Tuning a minibinder against a putative pre-16S rRNA nuclease

The target is a putative pre-16S rRNA nuclease from the bacterial candidate phyla, and the sequence used here may be a single domain of it.

Target sequence: MNILALDVGTKKTGAALSSDGTTIALDTITHDSVDELVGKILELISERQIDKIVLGLPYLLSGIEGEQAEFVRSVEEKLVSNNIDVILLDERYTTPKSTENDQNKAAACSILAIYEDKQKS

The site combines a helical face, including Q103, A106, C109, S110, A113, I114, E116 and D117, with strand residues S18, T22, T23 and A25. Loops contribute G21, the T94 to K97 stretch and K120. The binder has 65 residues and meets this surface with its second and third helices and neighbouring loops.

Starting design: QRSFTEEEVDKYVGNDPRFRWFREILLNRPLSDSAKQALIIFVRGYADYFGENAEKLIRAIEQAQ

Predicted structure:
Amino acid sequence: MNILALDVGTKKTGAALSSDGTTIALDTITHDSVDELVGKILELISERQIDKIVLGLPYLLSGIEGEQAEFVRSVEEKLVSNNIDVILLDERYTTPKSTENDQNKAAACSILAIYEDKQKS
Amino acid sequence: QRSFTEEEVDKYVGNDPRFRWFREILLNRPLSDSAKQALIIFVRGYADYFGENAEKLIRAIEQAQ
């Protein structure tokens, strides 16, 4: 099973792939809109034969969804309308994200690790 | 090493709430090879935070069961 974890931002999205017991960090995706990001994700799904997408959902600490979470839900909606299997992962108590490029890949890997840990039962 | 102890996790990761998910995963055995690789990439991306403990964490993750 090929699983793509995404740490979605408004301009940059971190990506990590789990395939056949191996994890790799992919190049950070740059984009200017939901539609551009979705197009690049769909290309990546085809190229890497992705079976499942895991999106981090960044709630505010209050538990309310802010502008960032609204952007993620727009991405989810468009992927689901393309028949993609999408899982949202609650990020409220994860490590704070940074705009630094190295942390985009690390954030995507944390999403992947959390998802895989939840699947242990 | 077989698995992480709470003492090792406290020493290398600390008790910062921002890393609670990481502490919980390290203590929840076993770690798959995929999970180990993801956690190593995570530690490297946050190496400034872990400081001198980053390499010790990476080695311990590599050796975990």
């Amino acid at each position: 099973m090929n699983i793509l974890a995404l740490d979605v931002g408004t301009k940059k999205t971190g990506a990590a792939l789990s395939s056949d017991g191996t994890t790799i960090a992919l190049d950070t995706i740059t984009h200017d809109s939901v539609d551009e990001l979705v197009g690049k994700i769909l290309e990546l799904i085809s190229e890497r034969q992705i079976d499942k997408i895991v999106l981090g959902l960044p709630y505010l600490l209050s538990g309310i969804e802010g502008e960032q979470a609204e952007f993620v839900r727009s991405v989810e909606e468009k992927l689901v309308s393309n028949n993609i299997d999408v899982i949202l992962l609650d990020e409220r108590y994860t490590t704070p994200k940074s705009t630094e490029n190295d942390q985009n890949k690390a954030a995507a890997c944390s999403i992947l690790a959390i998802y895989e840990d939840k699947q242990k039962s | 090493q077989r698995s992480f102890t709470e003492e090792e996790v406290d020493k290398y990761v600390g008790n910062d709430p921002r890393f609670r998910w990481f502490r919980e995963i390290l203590l929840n055995r076993p770690l798959s090879d995929s999970a180990k690789q993801a956690l190593i990439i995570f530690v490297r991306g946050y190496a400034d935070y872990f400081g001198e403990n980053a390499e010790k964490l990476i080695r311990a993750i590599e050796q975990a069961q």

Every structure and binding outcome below is a model's prediction, not a measurement. Each mutant is made from, and compared with, the best design so far, called the reference. Mutations always refer to the binder.

The first mutant, D16Y, ranks far worse than the starting design and has no reliable docked position. D16 lies in a loop without lasting contact with the target, so the contacts don't explain this. The aspartate may help shape the binder's own loop.

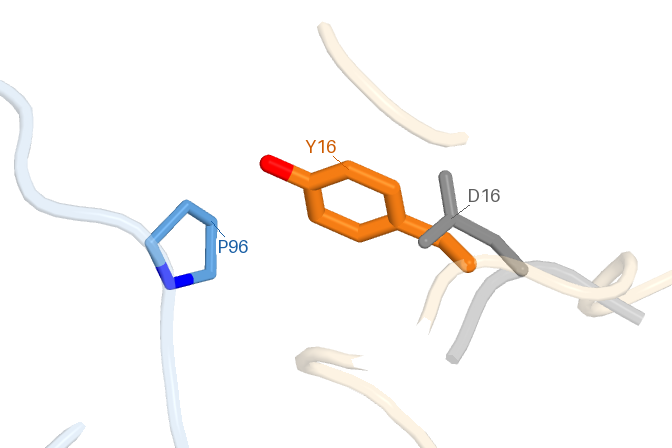
D16Y near the target's P96, with the old side chain in gray, the new one in orange and the target in blue. These views use one predicted model apiece and draw its polar contacts as dashes; the text follows the consensus of the predictions, so the two can differ.

I25V/A38M brings a large predicted loss, and the binder cannot be placed with confidence. I25, in helix 2, rests against the target's A113, I114 and D117, while A38, in helix 3, sits against its T23 and C109. Valine may leave a gap, or methionine may crowd a spot sized for a methyl group.

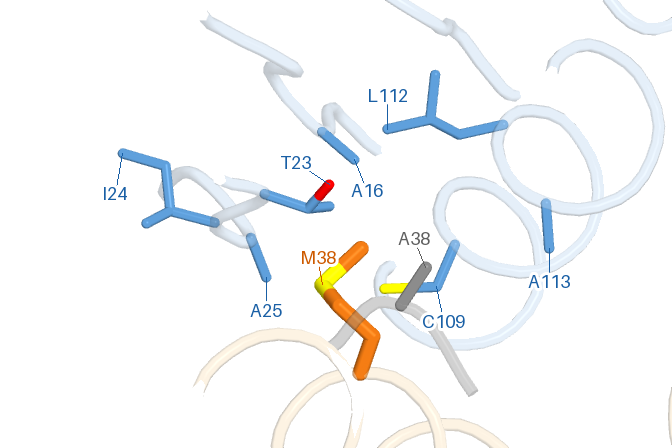
A38M among target residues including T23, A25, C109, L112 and A113.

N28K/G45Y underperforms badly in silico, with no dependable pose. The loop residue N28 hydrogen bonds to the target's D117 and, through a backbone bond, to K120. G45, in helix 3, only grazes the target's D102, Q103 and A106. Lysine may not reproduce asparagine's geometry, and tyrosine may not fit, but the two effects can't be separated.

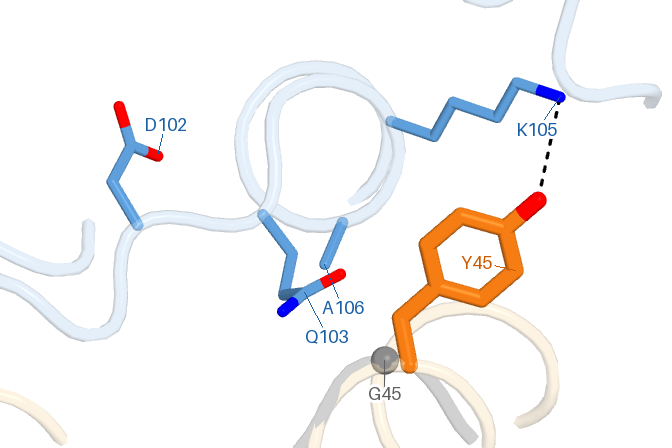
G45Y beside the target's D102, Q103, K105 and A106.

S3D ranks better and becomes the reference. Neither residue at this N-terminal loop position keeps contact with the target, and the binder's R18 even loses its backbone-to-backbone hydrogen bond with the target's T95. The contacts offer no reason for the gain.

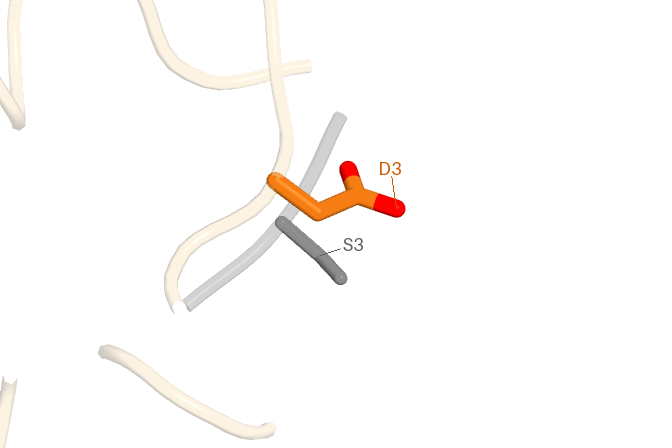
S3D, with no target residue close enough to be drawn.

With D33S/Q37L, the modelled interaction gets much weaker and the pose becomes uncertain. Both positions are in helix 3. D33 just brushes the target's G21, whereas Q37 lies against T22 and hydrogen bonds to the backbone of T23. Leucine cannot make that bond, a plausible cause, though serine may contribute.

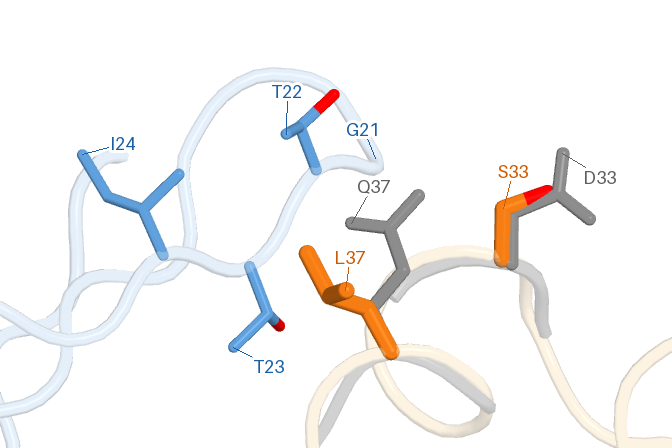
D33S/Q37L laid onto the earlier design's pose, near the target's G21, T22, T23 and I24.

F42I ranks worse. In helix 3, the phenylalanine spans the target's T95, A106 and S110, while isoleucine reaches C109 and S110. The binder's R18 and W21 lose hydrogen bonds to T95, although its Y46 gains one, and its S34 loses the bond to the target's E116. The broad ring probably supports the contacts around T95 better than a short, branched chain does.

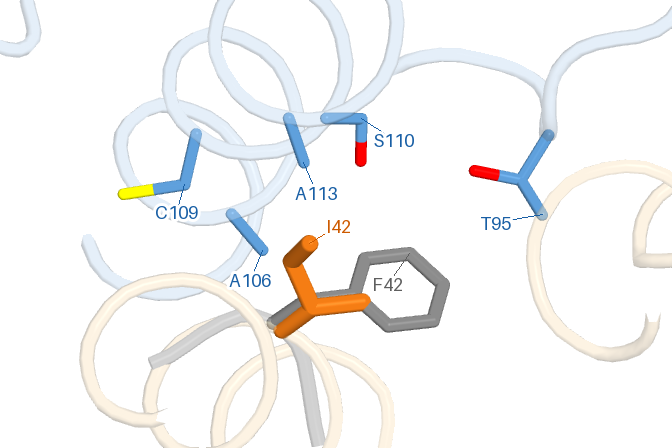
F42I with the target's T95, A106, C109, S110 and A113.

Q37I produces a large predicted loss. Isoleucine touches the target's T22 and T23 but cannot replace glutamine's hydrogen bond to the T23 backbone, and the binder's S34 loses its bond to the target's S18. Since this mutation stands alone, it is better evidence that the strand needs a polar partner here.

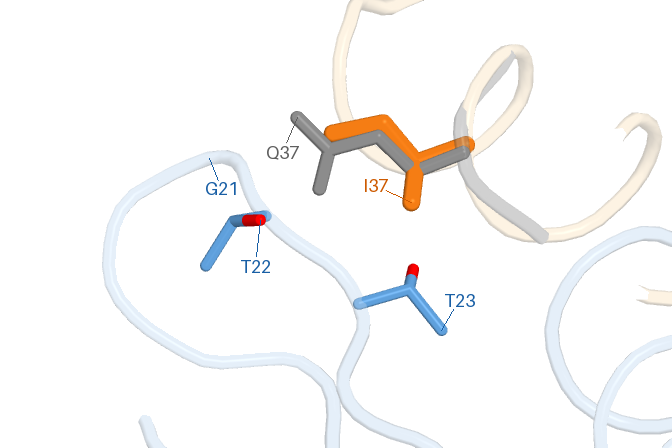
Q37I beside the target's G21, T22 and T23.

N28Q/I41L ranks far worse, leaving no trustworthy pose. Both mutations look conservative. However, the longer glutamine may misplace the amide that bonds to the target's D117, and leucine moves the branch of a helix 3 side chain that fits against the target's A25 and C109. Either could be responsible.

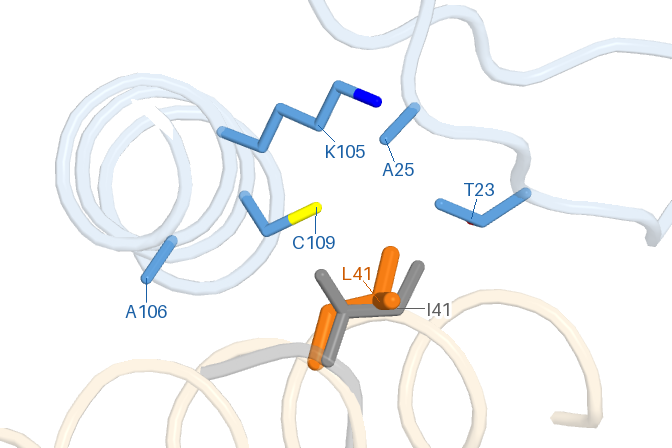
I41L laid onto the earlier design's pose, with the target's T23, A25, K105, A106 and C109.

D33F/A38D also falls far short in silico, and its docking is uncertain. Phenylalanine adds a large ring where there was only a light touch on the target's G21. Aspartate puts a charge where alanine nestles against the target's T23 and C109. Burying a charge is usually costly, but this pair doesn't isolate that effect.

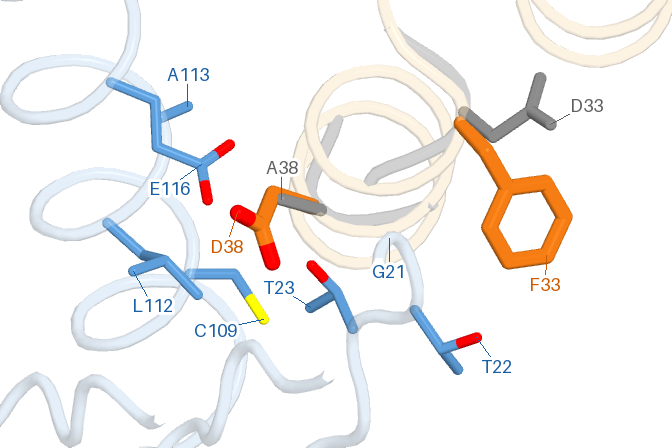
D33F/A38D laid onto the earlier design's pose, near target residues including G21, T23, C109 and A113.

With A35M, the modelled interaction gets stronger, and the mutation joins S3D in the reference. The helix 3 alanine hardly reaches the target's E116, but methionine lies along A113, E116 and D117. The binder's S34 also picks up contact with the target's T22, and its Y46 bonds to Q103. A flexible nonpolar chain seems to fill spare room here, since even acidic residues have carbon to lean on.

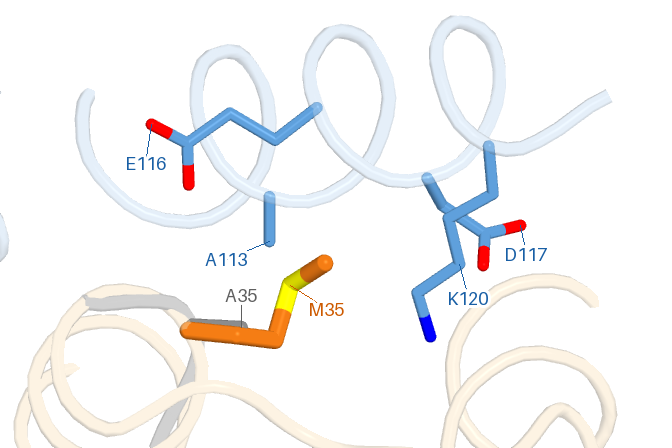
A35M with the target's A113, E116, D117 and K120.

P30L underperforms by a wide margin in silico. The loop proline takes part in a backbone hydrogen bond with the target's K120, which leucine only skims. The binder's N28 loses its bonds to the target's D117 and K120, and its I25 comes away from I114. Proline's rigidity probably holds this stretch in position.

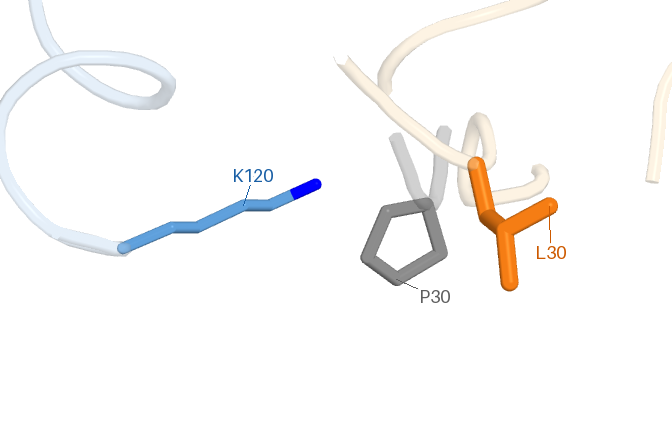
P30L next to the target's K120.

F19M is a predicted loss. This loop position touches the target's T95 with either side chain, but other contacts slip. The binder's I25 leaves the target's I114, S34 loses its backbone bond with G21, and Y46 loses its bond to Q103. The stiff ring may brace the binder in a way methionine cannot.

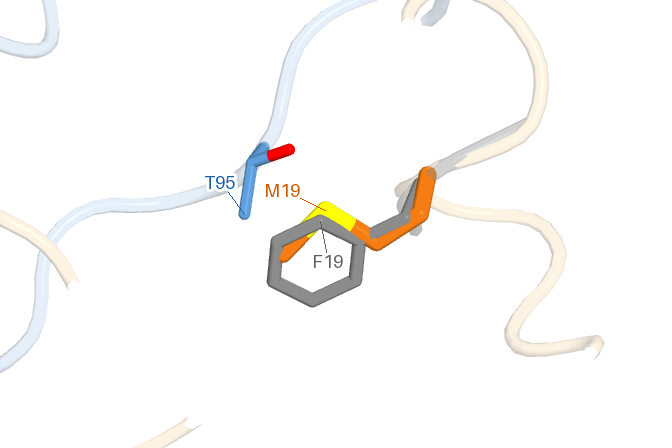
F19M beside the target's T95.

For S34A/Y46N, the modelled interaction is far weaker and no convincing pose emerges. At one end of helix 3, S34 hydrogen bonds to the target's S18, G21 and T23. Further along, Y46 lies against the target's T95, Q103 and A106 and bonds to Q103 and the backbone of T95 and P96. Alanine lacks the hydroxyl and asparagine lacks the ring and its reach, so both anchors are plausibly weakened.

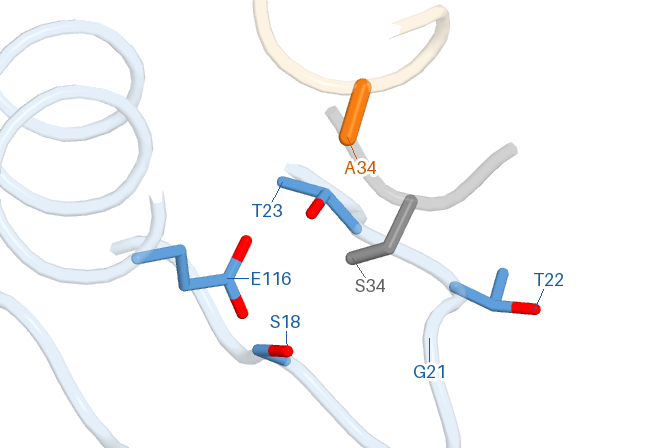
S34A with the target's S18, G21, T22, T23 and E116.

R29K/D33N outperforms the reference in silico, and both mutations are carried forward. Loop position 29 stays at the fringe of the target's K120. Asparagine at 33 hydrogen bonds to the backbone of the target's G21, while the binder's Y46 loses its bond to Q103. An amide can donate to a backbone carbonyl, unlike a charged aspartate. That may explain the gain, though neither mutation is tested alone.

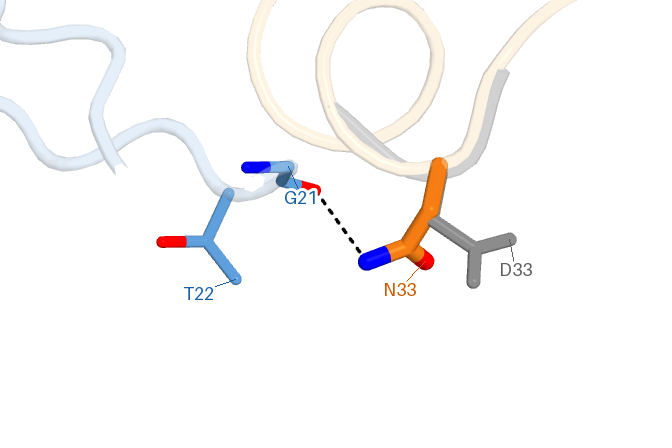
D33N next to the target's G21 and T22.

L31Q ranks far worse. The loop leucine makes only glancing contact with the target's K120, and glutamine makes no stable contact. Yet the binder's I25, N28 and M35 lose contacts with the target's I114, D117 and K120, respectively. Leucine probably anchors the loop against the binder's own core.

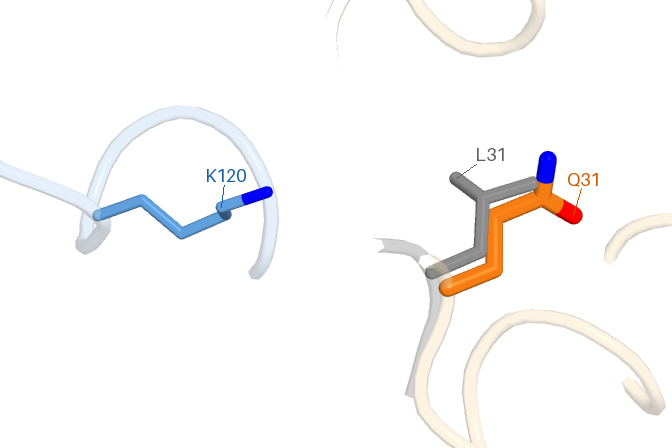
L31Q near the target's K120.

F42Q gives a large predicted loss, and the binder no longer docks reliably. A flexible polar chain replaces the ring that covers the target's T95, A106 and S110. Together with F42I, this suggests that the position needs both nonpolar character and aromatic breadth.

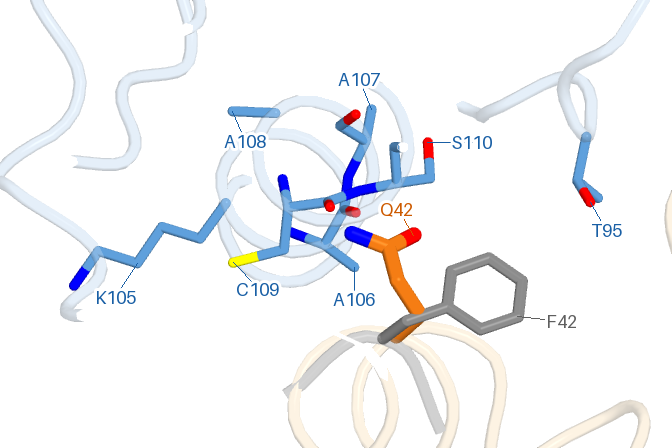
F42Q laid onto the earlier design's pose, with the target's T95 and K105 through S110.

The best design overall carries S3D/R29K/D33N/A35M. It ranks far better than the start, and its predicted interface is confident.

Final design: QRDFTEEEVDKYVGNDPRFRWFREILLNKPLSNSMKQALIIFVRGYADYFGENAEKLIRAIEQAQ

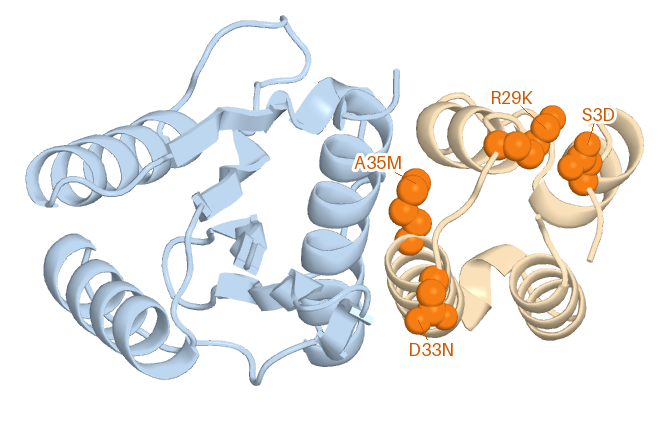
The final complex, with the target in pale blue, the binder in pale orange and the side chains that differ from the start as orange spheres.

The predictions favor a binder that gathers aromatic residues around the target's T95. F19 and F42 both fare better than their replacements, while W21 and Y46 add packing and hydrogen bonds. Along the target's helix and adjacent strand, the favored design has nonpolar side chains: isoleucines at 25 and 41, a small alanine at 38, and a longer methionine at 35 that reaches E116, D117 and K120.

The target's G21 to T23 segment appears to want hydrogen bonding partners, supplied by the binder's N33, S34 and Q37. Near the target's D117 and K120, the predictions favor keeping N28 and the P30 and L31 that seem to position it.

They argue against a nonpolar residue at 37, against giving up the rings at 19 and 42, and, less certainly because those mutations come in pairs, against bulk or charge at 38 and bulk at 45. They also caution against treating D16 and L31 as free positions just because they make little or no contact with the target.